# Mutating a helical minibinder against a Bacteroidota XRE family regulator

The site on this DNA-binding XRE family transcriptional regulator from Bacteroidota mixes nonpolar side chains with lysines, arginines and glutamates. A binder has to cover the greasy surface while leaving the charges either paired or in water. Ours is a two-helix minibinder of 63 residues.

Target: MTTTKPNHIGRKIARIRELRGMKQETLAEQLGISQQSVSHIEQSETLDDAKLKEVAKVLGVTKEAIEAFSEEAAINFFNNFQDSSEGTFNNHCTFNPLDKVVELYERLVQAEKDKVVYLEELLKKK

Starting binder: DASRLIRLVDALRRAAARSYRSTRRLARRIGSPPARANQRELRSILGELIILKIFLEAAEDDQ

Predicted starting complex, target first:
């Protein structure tokens, strides 16, 4: 038996909207619905596929990104950024996303190289 | 230029997603420590790229 956390789509929508600094009324205006309807959506555990795609489009993500969004991972990401003790928070210093992009690119490249290495080693074994 | 950076992050995310799917299948079949470590790293990269994209899009909207 496999138990997973509830996938509350409405809560994920609300958190992504809040991360973007967007009010419910702004989301409602862009969706062409009432603010009450947005509030209902954000309290609903499920949302049909067509509506989810519309919401995702307005939020600037895909429906798959909403479904995969982890509120815990976002909190940990911000906490790690704030808790870097080596002077990362040098009075008025901000997070530098370009450095993070370069790091993640290099990690992806290395992961692809590692994949090739272990596959080649497997092929040598007979 | 935030728009260019967001597009770059999304391109990396798509590449990481493709690599992760492939590695997940390999790790299930091979099961070796290097294959499993590769799967874990790619999942971490993908997760961080998703969060980074959301963060950058939120920062762009604040401008």
């Amino acid at each position: 038996m496999t138990t997973t956390k509830p996938n509350h789509i409405g809560r994920k929508i609300a958190r992504i909207r809040e991360l973007r600094g967007m009010k419910q009324e702004t989301l409602a205006e862009q969706l062409g619905i009432s603010q009450q309807s947005v509030s209902h959506i954000e309290q609903s555990e499920t949302l049909d596929d067509a509506k989810l795609k519309e919401v995702a489009k307005v939020l600037g993500v895909t429906k798959e990104a909403i479904e995969a969004f982890s509120e815990e991972a976002a909190i940990n990401f911000f906490n790690n950024f704030q808790d870097s003790s080596e002077g990362t928070f040098n009075n008025h210093c901000t997070f530098n996303p370009l450095d993070k992009v370069v790091e993640l690119y290099e990690r992806l490249v290395q992961a692809e190289k590692d994949k090739v290495v272990y596959l080649e080693e497997l092929l040598k074994k007979k | 230029d935030a728009s260019r950076l967001i597009r770059l992050v999304d391109a990396l995310r798509r590449a990481a997603a493709r690599s992760y799917r492939s590695t997940r299948r390999l790790a299930r079949r091979i099961g070796s420590p290097p294959a499993r470590a590769n799967q874990r790293e790619l999942r971490s990269i993908l997760g961080e790229l998703i969060i980074l994209k959301i963060f950058l899009e939120a920062a762009e909207d604040d401008q």

All structures and binding effects here are computed and await experimental confirmation. Each candidate is made from the parent, the best design so far, and is carried forward only where stated. Mutated residues are the binder's, and the partners they touch are the target's.

1. N38V+L49R replaces an asparagine that hydrogen-bonds to the A111 backbone and touches Y118, and a leucine lying against L104. The predicted effect on binding is strongly unfavorable. No reliable pose emerges, so I can only suspect the lost hydrogen bond, a buried charge, or both.

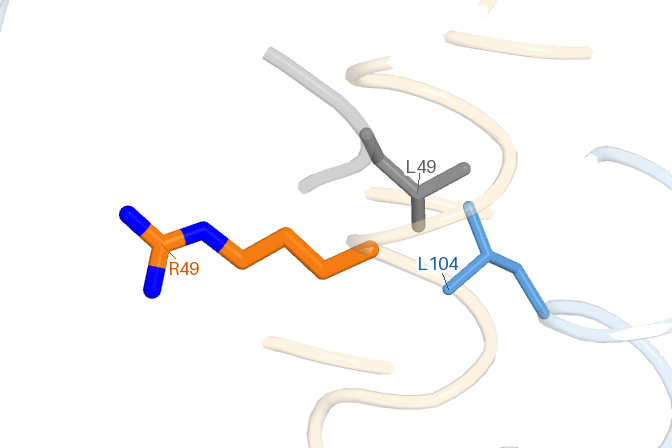
L49R laid onto the parent's pose beside target L104, with the old side chain gray, the new one orange and the target blue. The close-ups each come from a single predicted structure, whose polar contacts are dashed; the text goes by what most predictions agree on, which may be fewer bonds.

2. E41D+A58D shortens the salt-bridge partner of R107 and adds charge where alanine grazes L19. The modelled variant engages the target about as strongly as the parent. D41 loses the bridge and nears the like-charged D114, while D58 meets R20, so loss and gain may cancel.

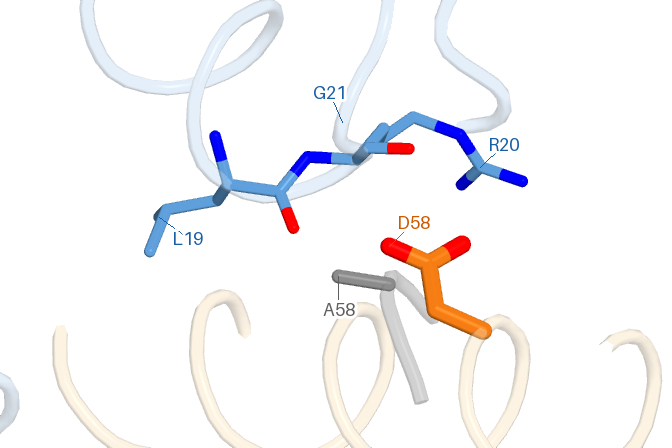
A58D beside target L19, R20 and G21.

3. S19R+S22Y enlarges two helix 1 serines, the first hydrogen-bonded to E112 and K115, the second just reaching K115. With both in place, the binder is predicted to match the parent. R19 forms a salt bridge with E112 and Y22 leans on K115, but binder T23 loses its bond to K115, apparently an even trade.

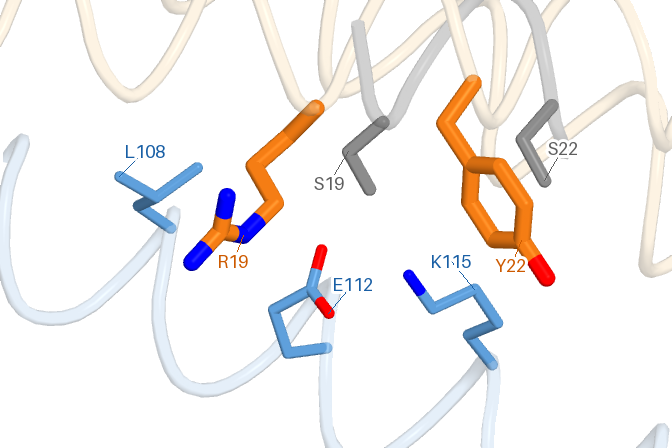
S19R+S22Y beside target L108, E112 and K115.

4. I54W+L56M alters helix 2 residues resting on L19 and P97, respectively. This leaves computed affinity essentially unchanged. The pose shifts, with W54 reaching I16, V61, A65 and F69 while M56 stays on P97. The large ring seems to exchange one nonpolar contact surface for another.

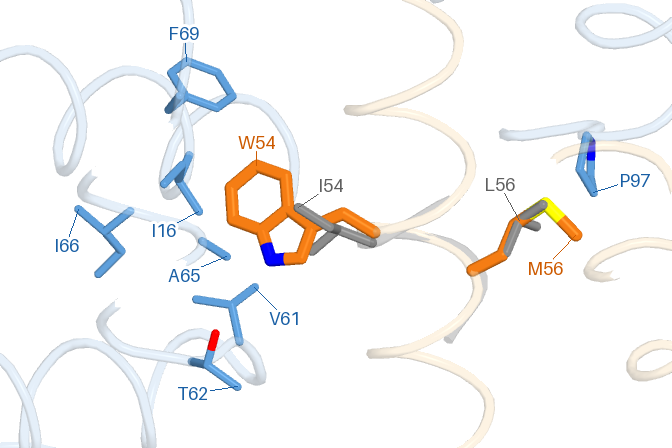
I54W+L56M near target I16, V61, A65, F69 and P97, with the parent laid onto the new pose.

5. E41D+D61E shortens the partner of R107 and lengthens an aspartate that skims R20. The pair appears to have little effect on predicted binding. In a shifted pose, D41 again approaches D114 and E61 finds no lasting partner, suggesting that the bridge from position 41 is dispensable.

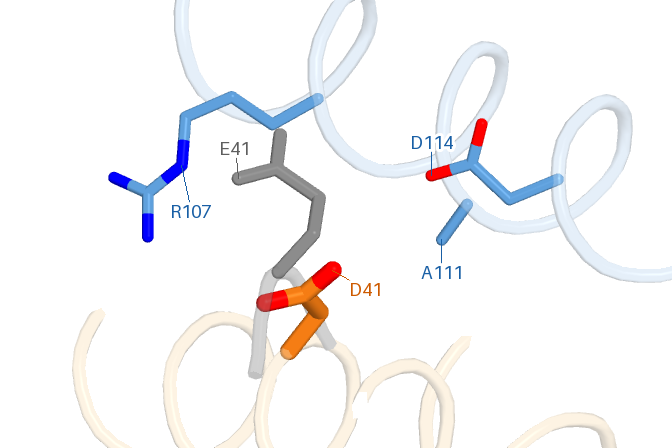
E41D beside target R107, A111 and D114.

6. P34G+I51L changes a proline against Y118 and an isoleucine against F77. Modelled binding is on par with the parent's. G34 hardly reaches Y118, whereas L51 contacts F69, A73, A74 and F77, perhaps making up the difference.

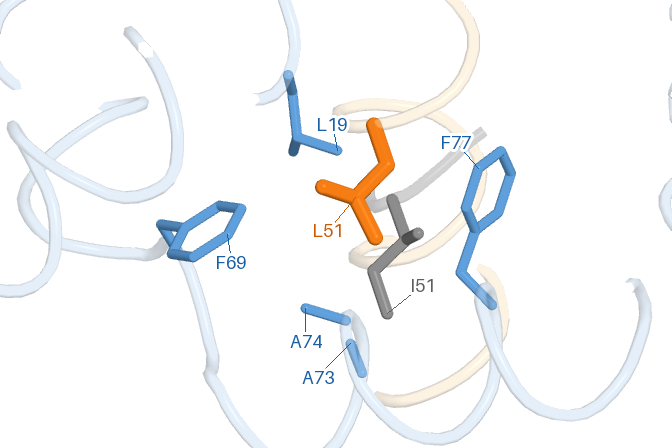
I51L among target F69, A73, A74 and F77.

7. P34G+A58I removes the same proline from Y118 and enlarges the alanine at the edge of L19. The computed verdict is neutral. The pose moves and both new residues only brush those partners, so the added bulk apparently finds little to cover.

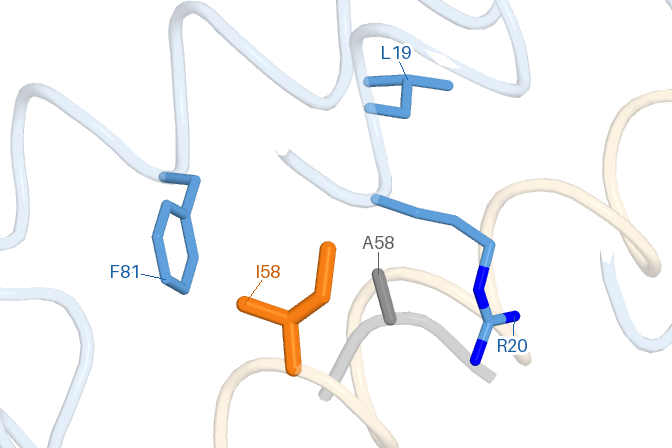
A58I near target L19, R20 and F81.

8. L5I+A58L changes a leucine on V101 and that alanine near L19. The variant is expected to bind about as strongly as the parent. L58 settles against L19 and R20, but I5 only skims P97 and V101, possibly offsetting the gain.

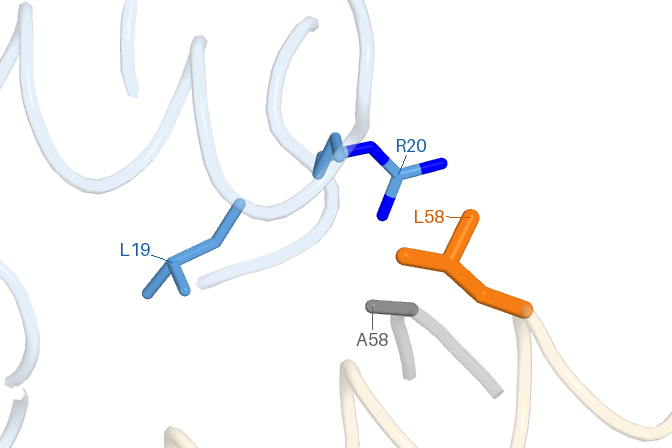
A58L beside target L19 and R20.

9. R13M+L46I changes one residue on each helix, neither in steady contact with the target. With these in place, the binder outperforms the parent in the prediction and replaces it. The pose shifts, putting M13 on V61 and A65, and I46 on A65. Binder A17 and Y20 also reach E64 and A68, although some packing on Y118 is lost. Covering this nonpolar patch probably explains the gain, but I cannot divide the credit.

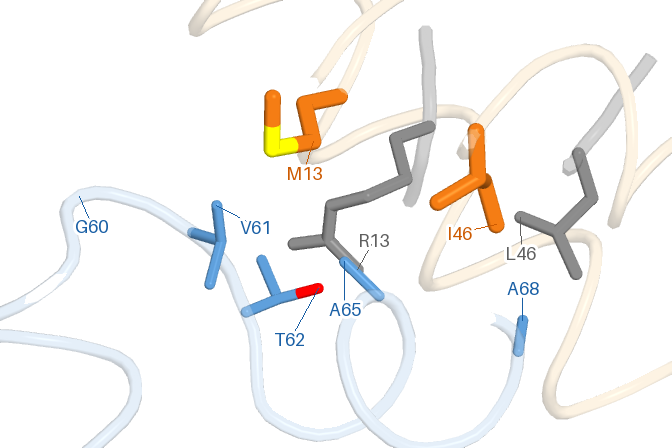
R13M+L46I beside target V61, T62, A65 and A68.

10. S19T+I30L alters the serine bonded to E112 and K115, and an isoleucine loosely touching Y118 and L122. Predicted affinity stays about the same. L30 sits more firmly on both partners, while T19 keeps only the E112 bond, so better packing may balance lost polar contacts.

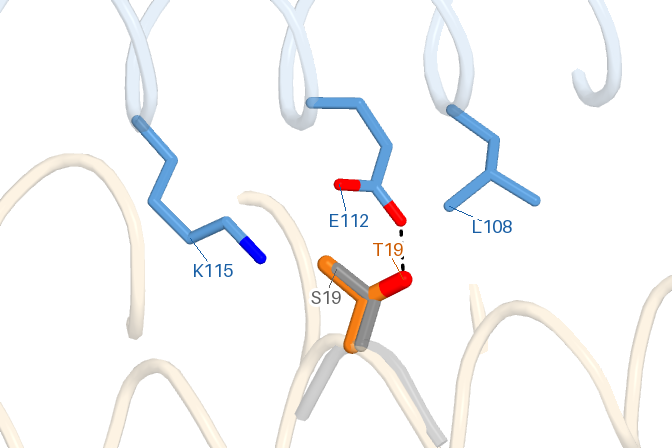
S19T beside target L108, E112 and K115.

11. L12H+I51K replaces a leucine on Y105 and an isoleucine among A74, F77 and F78. The pair appears to impair modelled binding. H12 still meets Y105, and K51 lies against L19, A74 and F77, bonding to the A74 backbone. That bond probably cannot repay the cost of taking polar groups out of water.

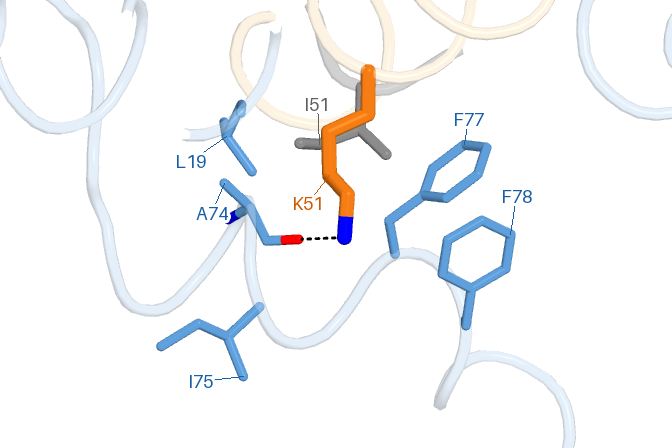
I51K among target L19, A74, F77 and F78.

12. T23M+F55Y changes a threonine hydrogen-bonded to K115 and a ring against F81 and F95. Computed binding is level with the parent's. M23 trades the bond for packing against K115 and Y118, and Y55 keeps both aromatic neighbors, which suggests room for the hydroxyl.

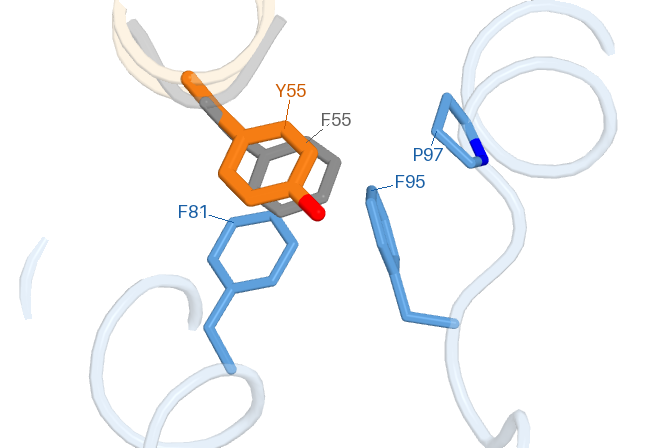
F55Y beside target F81, F95 and P97.

13. A17S+L26I adds a hydroxyl to an alanine against T62 and E64, and reshapes a leucine on Y118 and L119. The predicted effect is strongly favorable, and this candidate becomes the parent. Both residues keep their neighbors, and S17 adds a hydrogen bond to T62. Binder M13 and I46 also gain T62 and A68, respectively. A new bond for so little bulk is the likeliest explanation, though I26 may contribute.

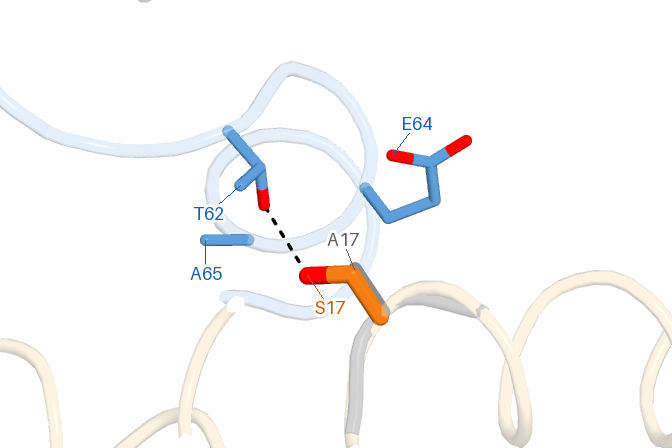
A17S beside target T62, E64 and A65.

14. L12F+I45E changes the leucine on Y105 and an isoleucine against R107 and L108. The modelled variant engages the target far less strongly than the parent. F12 touches V101 and Y105, and E45 bridges to R107, but its carboxylate sits beside L104 and L108. Burying that charge could be costly, or the larger ring could displace helix 1, which loses contacts with L98, T62 and L108.

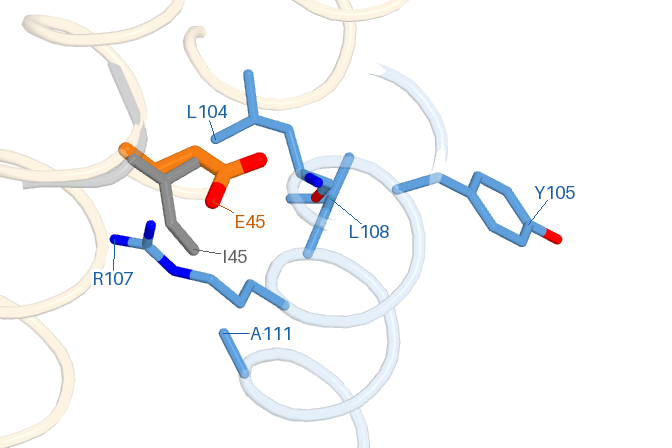
I45E among target L104, R107 and L108.

15. R24P+L42S replaces the salt-bridge partner of E67 and a leucine on A111. So mutated, the binder is predicted to underperform the parent. Neither new residue holds a target contact. Either loss could matter, and proline may also distort helix 1.

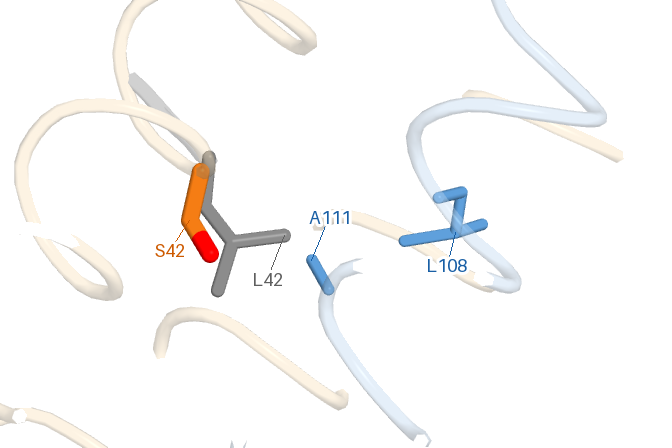
L42S beside target L108 and A111.

16. R14Q+S17Y changes an arginine that grazes T62 and the serine bonded to it. This lowers computed affinity sharply. Q14 has no steady partner, Y17 retains only E64, and binder M13 loses V61, T62 and A65. The tyrosine is probably too large for this close approach.

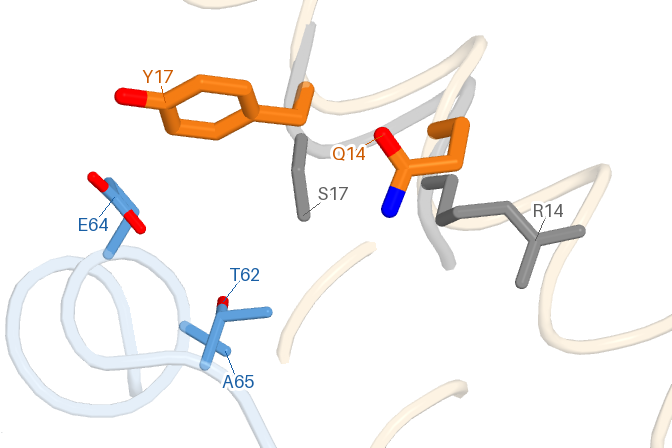
R14Q+S17Y beside target T62, E64 and A65.

17. P34N+I50F alters the proline on Y118 and an isoleucine among V61, A65 and F69. The pair appears to impair predicted binding severely. Both keep their partners and F50 adds I16, but binder M13 loses A65 and binder Y20 loses A68. Since position 34 has tolerated glycine, I suspect the ring of wedging the surfaces apart, without being able to clear the asparagine.

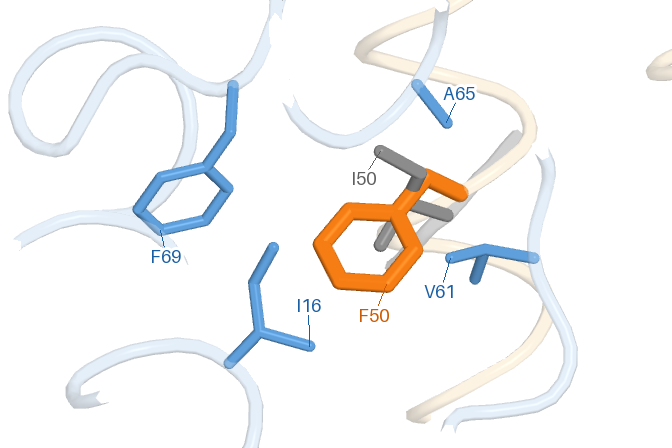
I50F among target I16, V61, A65 and F69.

18. P34G+A35V changes two neighbors that both rest on Y118. Expected binding is comparable to the parent's. G34 largely lets go of the ring while V35 stays against it, which may be enough.

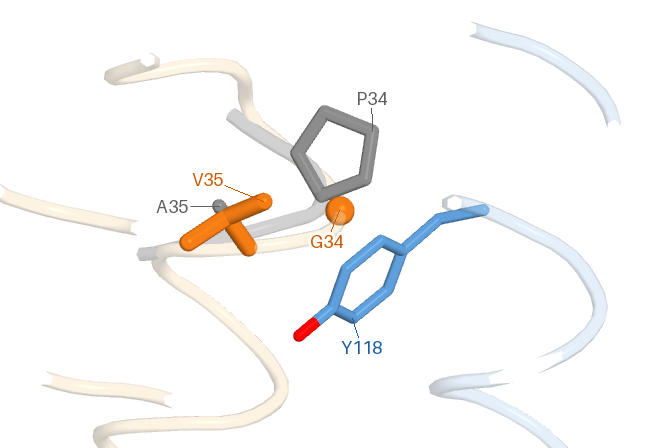
P34G+A35V beside target Y118.

The best design is candidate 13, carrying R13M+A17S+L26I+L46I. It is predicted to bind far better than the starting binder, with a confidently modelled interface.

Final binder: DASRLIRLVDALMRAASRSYRSTRRIARRIGSPPARANQRELRSIIGELIILKIFLEAAEDDQ

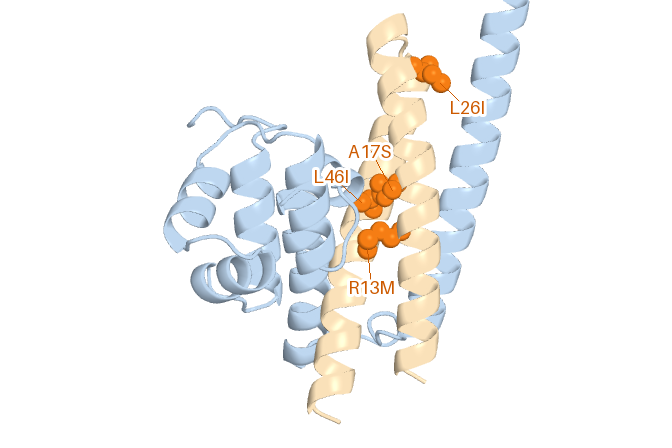
The final complex, with the target pale blue, the binder pale orange and the mutated side chains as orange spheres.

The predictions favor a close fit over the target's surface from V61 to F69: methionine at binder position 13, isoleucines at 46 and 50, and a small hydrogen-bonding residue at 17 facing T62. They also favor keeping binder L12, L42, I45 and L49 aliphatic along the target's last helix, and position 51 nonpolar beside F77. Around this core, binder N38 bonds to the A111 backbone, while binder R24, E48 and E57 pair with target charges. Binder positions 19, 22, 23, 41 and 58 seem more forgiving.

The changes to avoid are charge in the nonpolar core, aromatic bulk at 17 or 50, and proline within helix 1. Because every candidate carries two mutations, each of these single-position preferences remains an inference.